The target is a MafI family immunity protein.

Target sequence: MREALETGLDEQLSCLLRVGADIQAVRDVLVAYRDKGFCAEAVYKHLASLRPGASEELEDRILEAMDIASGFCSAGSRVWDVVQ

Starting antibody Fv, with VH and VL each numbered sequentially: VH: EVQLLESGGGLVQPGGSLRLSCAASGFTFSSYNMSWVRQAPGKGLEWVSSIKNNGSEIYYADSVKGRFTISRDNSKNTLYLQMNSLRAEDTAVYYCARGFVNTPDPLGILEVWGQGTTVTVSS VL: QAVLTQPASLSASPGASASLTCTLRSGLRVRDYYIYWYQQKPGSPPQYLLRYFSDRVKQQGSGVPSRFSGSKDASANAGILLISGLQSEDEADYYCMIVYDDGNVFGGGTKLTVL

This is the structural model for those sequences.
Amino acid sequence: MREALETGLDEQLSCLLRVGADIQAVRDVLVAYRDKGFCAEAVYKHLASLRPGASEELEDRILEAMDIASGFCSAGSRVWDVVQ
Amino acid sequence: EVQLLESGGGLVQPGGSLRLSCAASGFTFSSYNMSWVRQAPGKGLEWVSSIKNNGSEIYYADSVKGRFTISRDNSKNTLYLQMNSLRAEDTAVYYCARGFVNTPDPLGILEVWGQGTTVTVSS
Amino acid sequence: QAVLTQPASLSASPGASASLTCTLRSGLRVRDYYIYWYQQKPGSPPQYLLRYFSDRVKQQGSGVPSRFSGSKDASANAGILLISGLQSEDEADYYCMIVYDDGNVFGGGTKLTVL
């Protein structure tokens, strides 16, 4: 069962992933989730919920976004702070 | 610098118990998932257990379920492994390993490893 | 059948490339898994090298030289660690790992000898 975080951002995120938008556009939506107060874990879990039934290309885009949400990316790409 | 230091290894008879500790420093321990991995003499790596940063999810290898208990004390920056009903096949070097931050899954990457502590189970 | 199978040993010359395989058992598709790679030198703990899911979804470990790279061979149902420009310091044991059945599962490891 897929749980919504925020209907507008959820739809925008899903659309960008499906059309293969540039990763920067996807990152901007992650920034919007952060700015609305959603934590990294919630957004990570929401992205993970989109994987069942996804094509290989879509799953790759979902996984790339999940890496940004978890901070497993370059420091300049991180959206949520990585606590040292 | 990030450091993980295991302790508590030693010689124990079959059926005995031992408690391992892993002291963490140089990072915010409470933000990271943690794991134990062991290596029997001359053998490969075997994952033992993992625990989520807040302790809410715990996973065990089938070979240790019901005998080993992973825990953490985030106020002391310490990871623990309580090992009960020890068997000869538990003989190994036990490594503490740090996962990655902000992931809800305590499984996957094992980015930072300690030096290990040796457990020998022998009559 | 083991979940992951690695050859026990592999030899290659300095300056050449080594291709280390990590084969998933039948019933598992390599396309569905992150393949994690670790290096272990004698007397030392393992070190994380990289993980690979696809060319879009991959991460190098901190300080790991770019001559280490991951890939997959779908026809062999295997993850691949490629080490190019082999150096004597690359002589080590190499382990692959996947997340499977609510656990981390390692392969048996490959001893790489650089001759």

Every structure and binding outcome here comes from a computed prediction of the interface, not from a measurement.

Problem: What follows from VH Ser31→Asp in CDR-H1 and VL Arg51→Phe in the framework?

Solution: Predicted affinity decreases sharply, and the starting Fv remains the working design. VH Ser31 only grazes target Val83, but VL Arg51 forms a salt bridge with target Asp67 and rests against Phe72. The variant cannot be placed reliably, plausibly because phenylalanine cannot replace that charge pair.

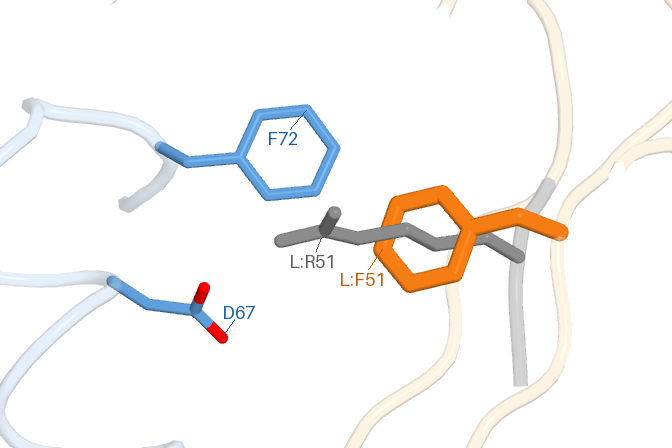
VL Arg51→Phe beside target Asp67 and Phe72, with the old side chain gray, the new one orange and target residues blue. The close-ups each come from a single predicted structure, whose polar contacts are dashed; a bond that most other predictions lack is treated as absent in the text.

Problem: How do VH Asn102→Thr in CDR-H3 and VL Arg31→Gln in CDR-L1 fare?

Solution: The predicted effect is negative, so neither stays. VH Thr102 trades a hydrogen bond to the target backbone at Asp81 for one at Ser70. Neutral VL Gln31 loses arginine's salt bridges to target Glu56 and Asp60, probably the greater cost.

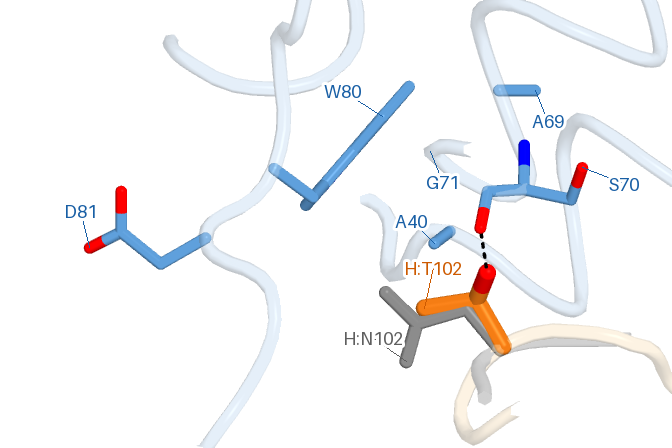
VH Asn102→Thr among target Ala40, Ser70 and Asp81.

Problem: What comes of VH Phe100→His in CDR-H3 with VL Arg56→Ser in CDR-L2?

Solution: Predicted affinity decreases, and the pair is dropped. VH His100 still meets target Phe72 and adds a hydrogen bond to the Ser70 backbone. Short, uncharged VL Ser56, however, gives up a salt bridge to target Glu64, which may outweigh that addition.

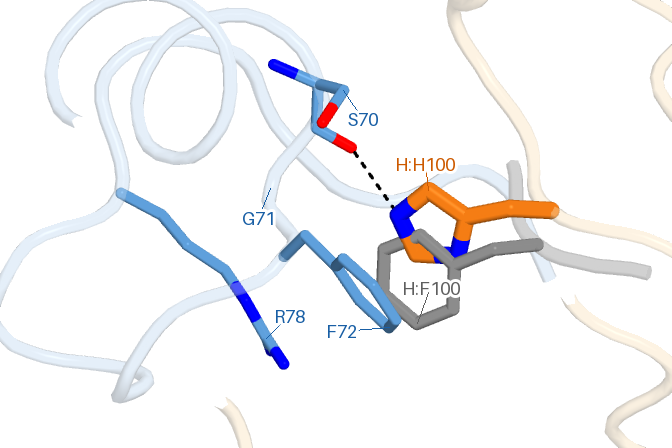
VH Phe100→His near target Ser70, Gly71 and Phe72.

Problem: What do VH Ser31→Asn in CDR-H1 and VH Pro104→Gly in CDR-H3 do?

Solution: The predicted effect is roughly neutral, and the working design stands. VH Asn31 skims target Val83 as serine does. VH Gly104 gives up most of proline's packing against target Glu41, Tyr44 and Lys45, but new contacts elsewhere, including VH Phe27 with target Gln84, may compensate.

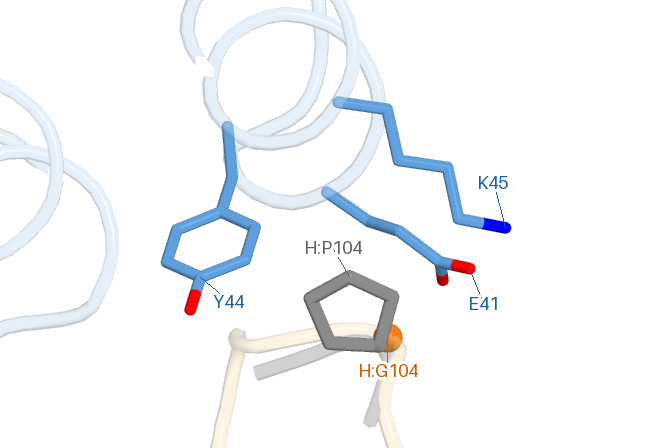
VH Pro104→Gly beside target Glu41, Tyr44 and Lys45.

Problem: How does the design respond to VH Asp105→Tyr in CDR-H3 and VL Arg51→Tyr?

Solution: The predicted effect is strongly negative, and both are discarded. No dependable complex emerges. VH Asp105 has only a faint contact with target Tyr44 to lose, so suspicion falls on removing the VL Arg51 salt bridge.

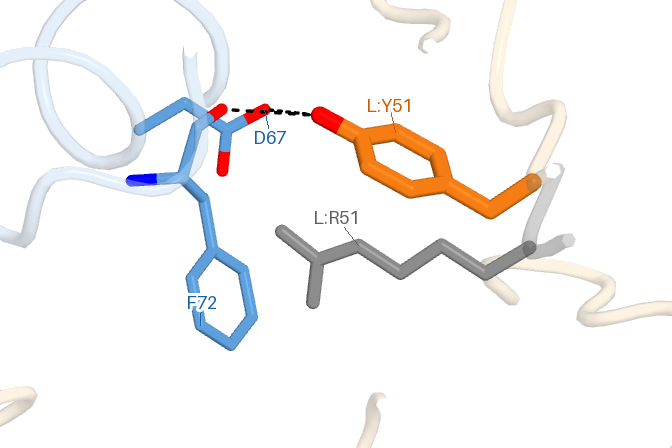
VL Arg51→Tyr with target Asp67 and Phe72.

Problem: What about VL Arg51→His together with VL Phe53→Met in CDR-L2?

Solution: Predicted affinity decreases, so neither is kept. VL His51 preserves packing against target Phe72, and VL Met53 against target Leu63. The salt bridge to target Asp67 disappears, as does that between VL Arg31 and target Asp60, suggesting that packing alone is not enough here.

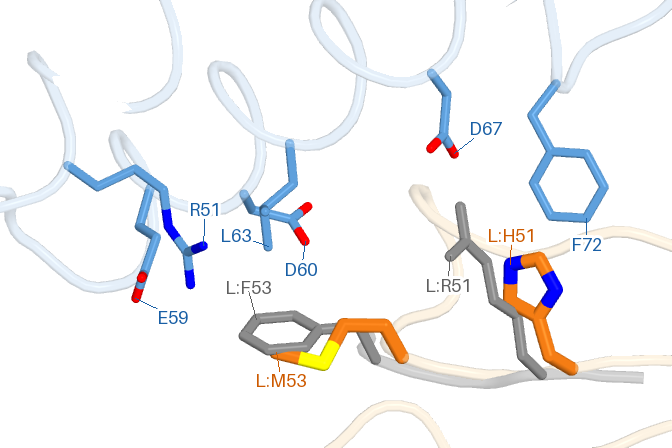
VL Phe53→Met and VL Arg51→His near target Leu63, Asp67 and Phe72.

Problem: What results from VH Asp105→Glu and VH Glu111→Leu, both in CDR-H3?

Solution: Predicted affinity increases, and both enter the working design. The longer VH Glu105 reaches target Tyr44 for a hydrogen bond and packing. VH Leu111 lies against target Phe72, where glutamate makes no lasting contact. A nonpolar side chain suits that ring, though either edit could supply the gain.

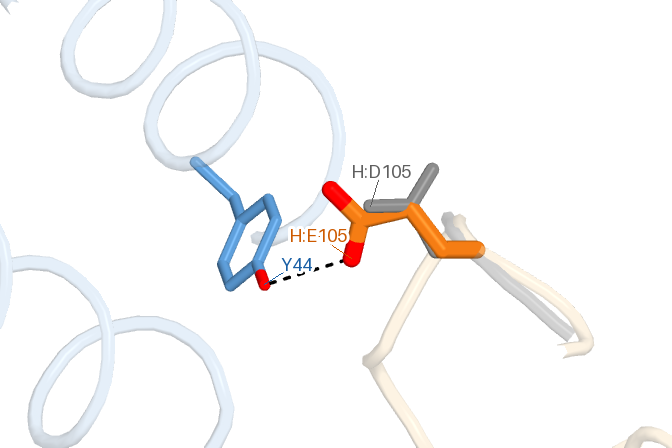
VH Asp105→Glu beside target Tyr44.

Problem: Where do VH Thr28→Phe in CDR-H1 and VH Phe100→Thr lead?

Solution: The predicted effect is negative, and the working design is unchanged. VH Phe28 touches target Gln84 but loses threonine's hydrogen bonds to its backbone. The smaller VH Thr100 lets go of target Gly71, Phe72 and Val82, and VH Leu111 also leaves target Phe72.

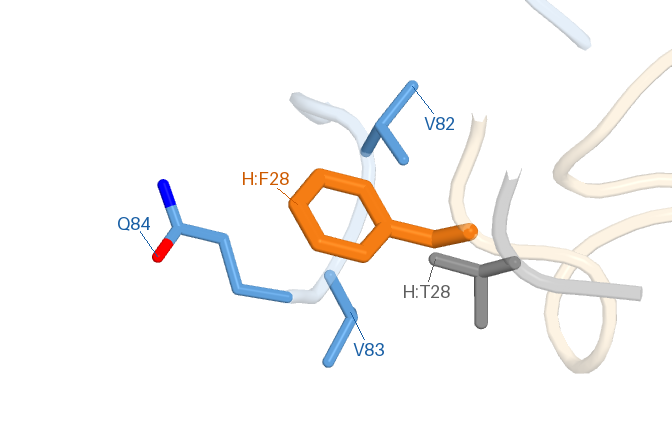
VH Thr28→Phe near target Val82, Val83 and Gln84.

Problem: How do VL Arg51→Asn and VL Phe53→Ile perform?

Solution: Predicted affinity decreases steeply, and both are set aside. The original side chains engage target Asp67, Phe72 and Leu63, whereas the variant has no trustworthy placement. Asparagine probably lacks the reach and charge that target Asp67 calls for.

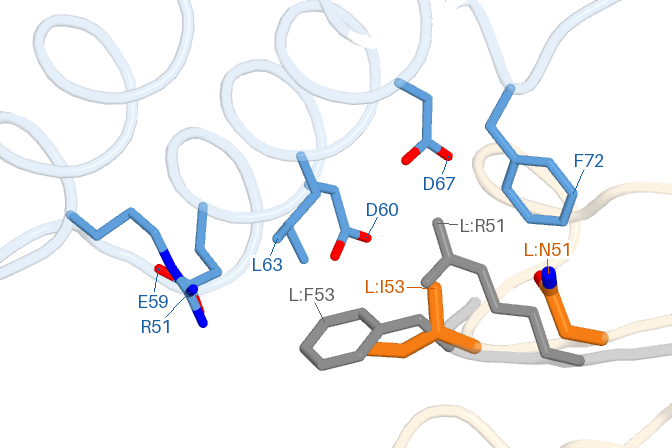
VL Phe53→Ile and VL Arg51→Asn with target Leu63, Asp67 and Phe72.

Problem: What is the effect of VH Glu105→Met with VL Arg56→Lys?

Solution: The predicted effect is strongly negative, so neither carries forward. VH Met105 loses the hydrogen bond and packing with target Tyr44. VL Lys56 stays positive yet loses the salt bridge to target Glu64 and merely brushes Asp60, so arginine's reach and shape may matter too.

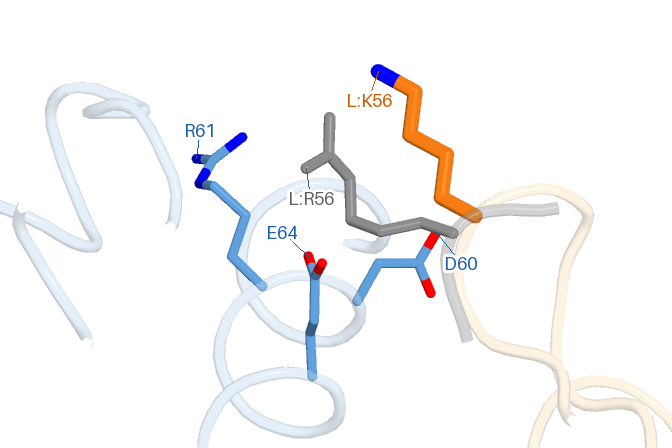
VL Arg56→Lys near target Asp60, Arg61 and Glu64.

Problem: What happens with VH Phe100→Tyr and VH Glu105→Asp?

Solution: The predicted effect is positive, and the working design takes both. VH Tyr100 keeps an aromatic ring on target Phe72 and exchanges contacts with target Gly71 and Val82 for Ser70. VH Asp105 loses hold of target Tyr44. These contacts do not readily explain the gain.

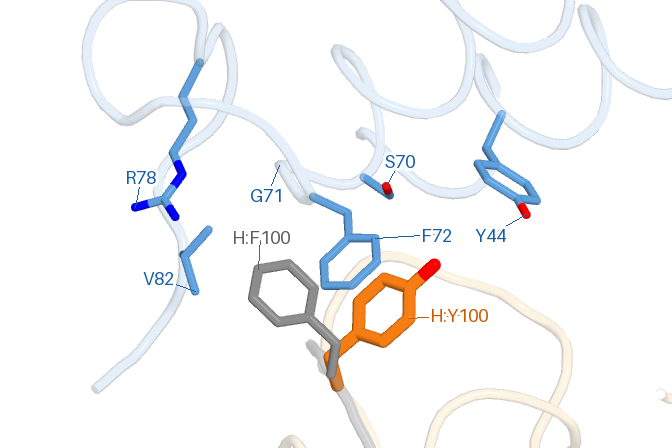
VH Phe100→Tyr among target Ser70, Gly71, Phe72 and Val82.

Problem: What do VH Ile109→Leu in CDR-H3 and VL Arg31→Phe bring?

Solution: A large decrease in predicted affinity rules the pair out. VH Ile109 sits against target Phe72, while VL Arg31 pairs with target Glu56 and Asp60. The variant's binding geometry is uncertain, but an uncharged ring is probably a poor partner for those acids.

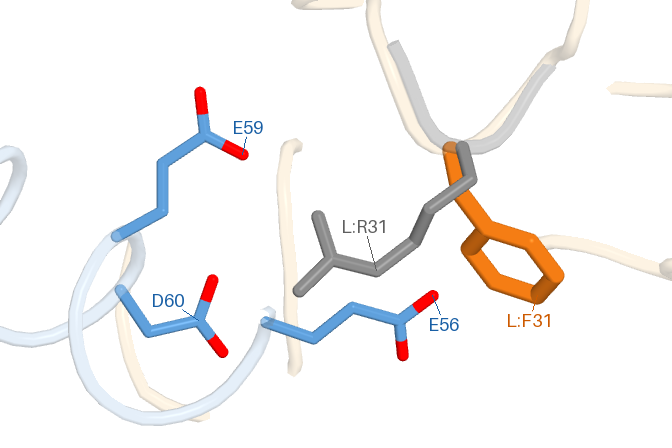
VL Arg31→Phe, overlaid on the working design's pose, near target Glu56, Glu59 and Asp60.

Problem: How does a trial of VH Ile109→Thr and VL Arg51→Gly turn out?

Solution: Predicted affinity decreases greatly, and the working design stands. Both original residues touch target Phe72, and glycine has no side chain to offer target Asp67. With no reliable model of the complex, the loss cannot be divided between the edits.

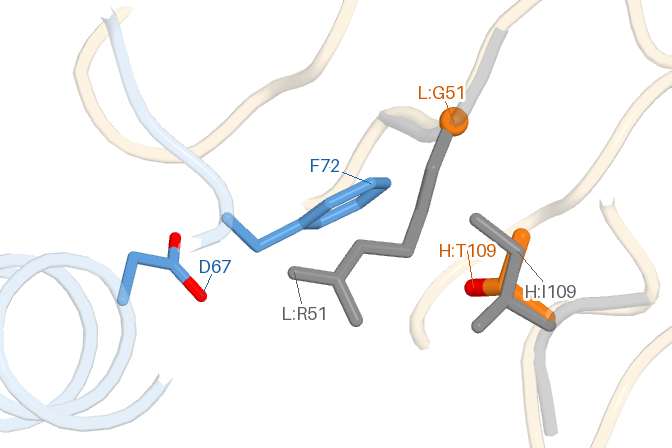
VL Arg51→Gly and VH Ile109→Thr, overlaid on the working design's pose, with target Asp67 and Phe72.

Problem: What changes with VH Asn54→Asp in CDR-H2 and VH Thr103→Phe in CDR-H3?

Solution: Predicted affinity increases, and both are adopted. VH position 54 makes no stable contact either way. VH Phe103 extends threonine's contact with target Tyr44 to Ser70 and Phe72, making the broad ring the likelier contributor. Meanwhile VH Tyr100 gains a hydrogen bond to target Arg78, and VH Tyr32 loses one to the target Val83 backbone.

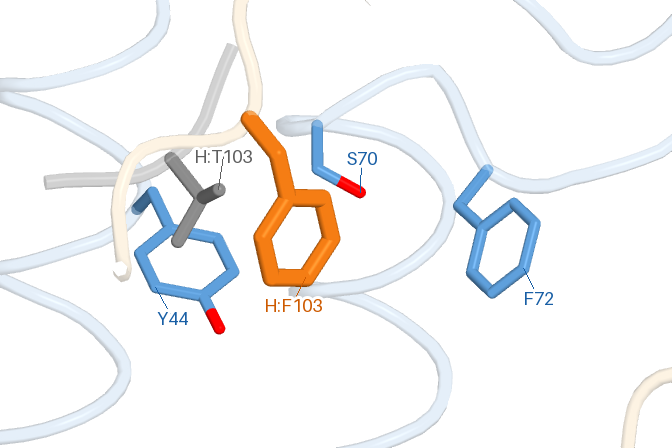
VH Thr103→Phe among target Tyr44, Ser70 and Phe72.

Problem: What follows from VH Tyr32→His in CDR-H1 and VH Tyr100→Phe?

Solution: The predicted effect is positive, so both join the working design. VH His32 gives up a glancing contact with target Gln84. VH Phe100 still packs against target Gly71 and Phe72, without tyrosine's hydrogen bonds to the Gly71 backbone and Arg78. Those bonds appear dispensable, but the contacts leave the improvement unexplained.

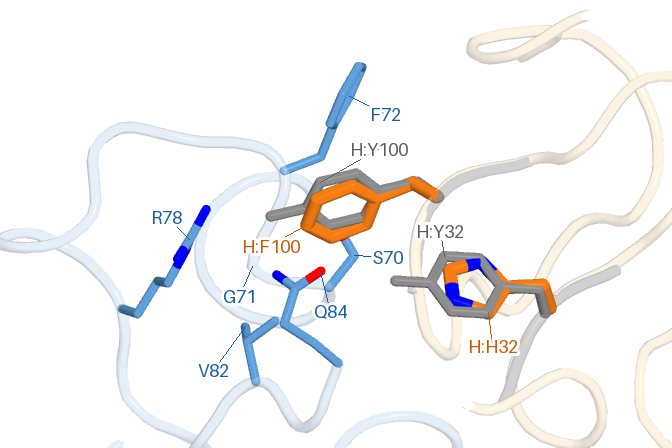
VH Tyr100→Phe and VH Tyr32→His near target Gly71, Phe72, Arg78 and Gln84.

Problem: How do VH Phe100→Arg and, in CDR-L1, VL Arg29→Asn fare?

Solution: The predicted effect is strongly negative, and neither is retained. VL position 29 has no persistent contact before or after. VH Arg100 hardly reaches target Phe72, the binder shifts, and VH Phe103 loses that ring too. A charged side chain likely disrupts this aromatic cluster.

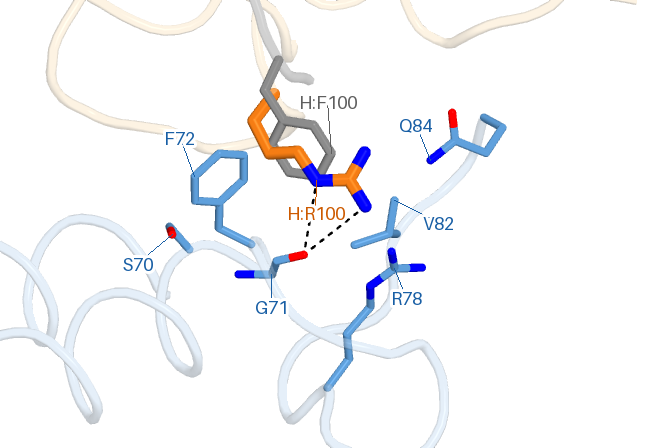
VH Phe100→Arg beside target Gly71, Phe72 and Arg78.

Problem: What comes of VH Phe100→Asn with VH Phe103→Tyr?

Solution: Predicted affinity decreases, and the edits are dropped. Both new residues touch target Phe72, but VH Asn100 loses target Gly71 and VH Tyr103 loses target Tyr44. Thinner packing may be responsible, along with a lost hydrogen bond from VH Thr28 to target Gln84.

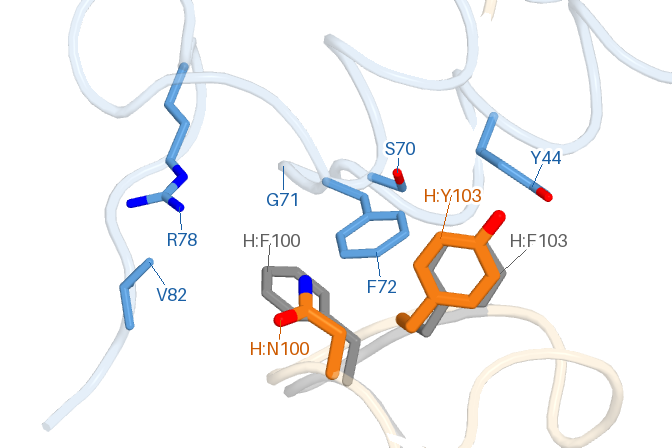
VH Phe103→Tyr and VH Phe100→Asn with target Tyr44, Ser70, Gly71 and Phe72.

The best design overall has far higher predicted affinity than the start and a confidently modelled interface. It carries VH Tyr32→His, Asn54→Asp, Thr103→Phe and Glu111→Leu, with VH Phe100 and Asp105 back at their starting identities.

Its sequence: VH: EVQLLESGGGLVQPGGSLRLSCAASGFTFSSHNMSWVRQAPGKGLEWVSSIKNDGSEIYYADSVKGRFTISRDNSKNTLYLQMNSLRAEDTAVYYCARGFVNFPDPLGILLVWGQGTTVTVSS VL: QAVLTQPASLSASPGASASLTCTLRSGLRVRDYYIYWYQQKPGSPPQYLLRYFSDRVKQQGSGVPSRFSGSKDASANAGILLISGLQSEDEADYYCMIVYDDGNVFGGGTKLTVL

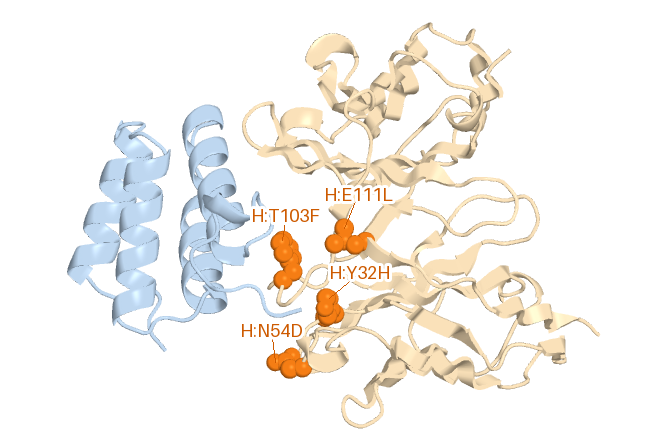
The whole final complex, with the target pale blue, the binder pale orange and side chains that differ from the start as orange spheres.

The predictions favor arginines facing this target's acidic helical surface: VL Arg31 at target Glu56 and Asp60, VL Arg56 at target Glu64, and VL Arg51 at target Asp67. Every trial replacing one lowers predicted affinity, even with lysine at VL position 56, although each also includes a second edit.

Around target Phe72, they favor nonpolar packing from CDR-H3: phenylalanine or tyrosine at VH position 100, alongside VH Phe103, Ile109 and Leu111. Aspartate or glutamate at VH position 105 can hydrogen-bond to target Tyr44. The predictions argue against giving up any of the three arginines, and against small polar or charged side chains at VH position 100.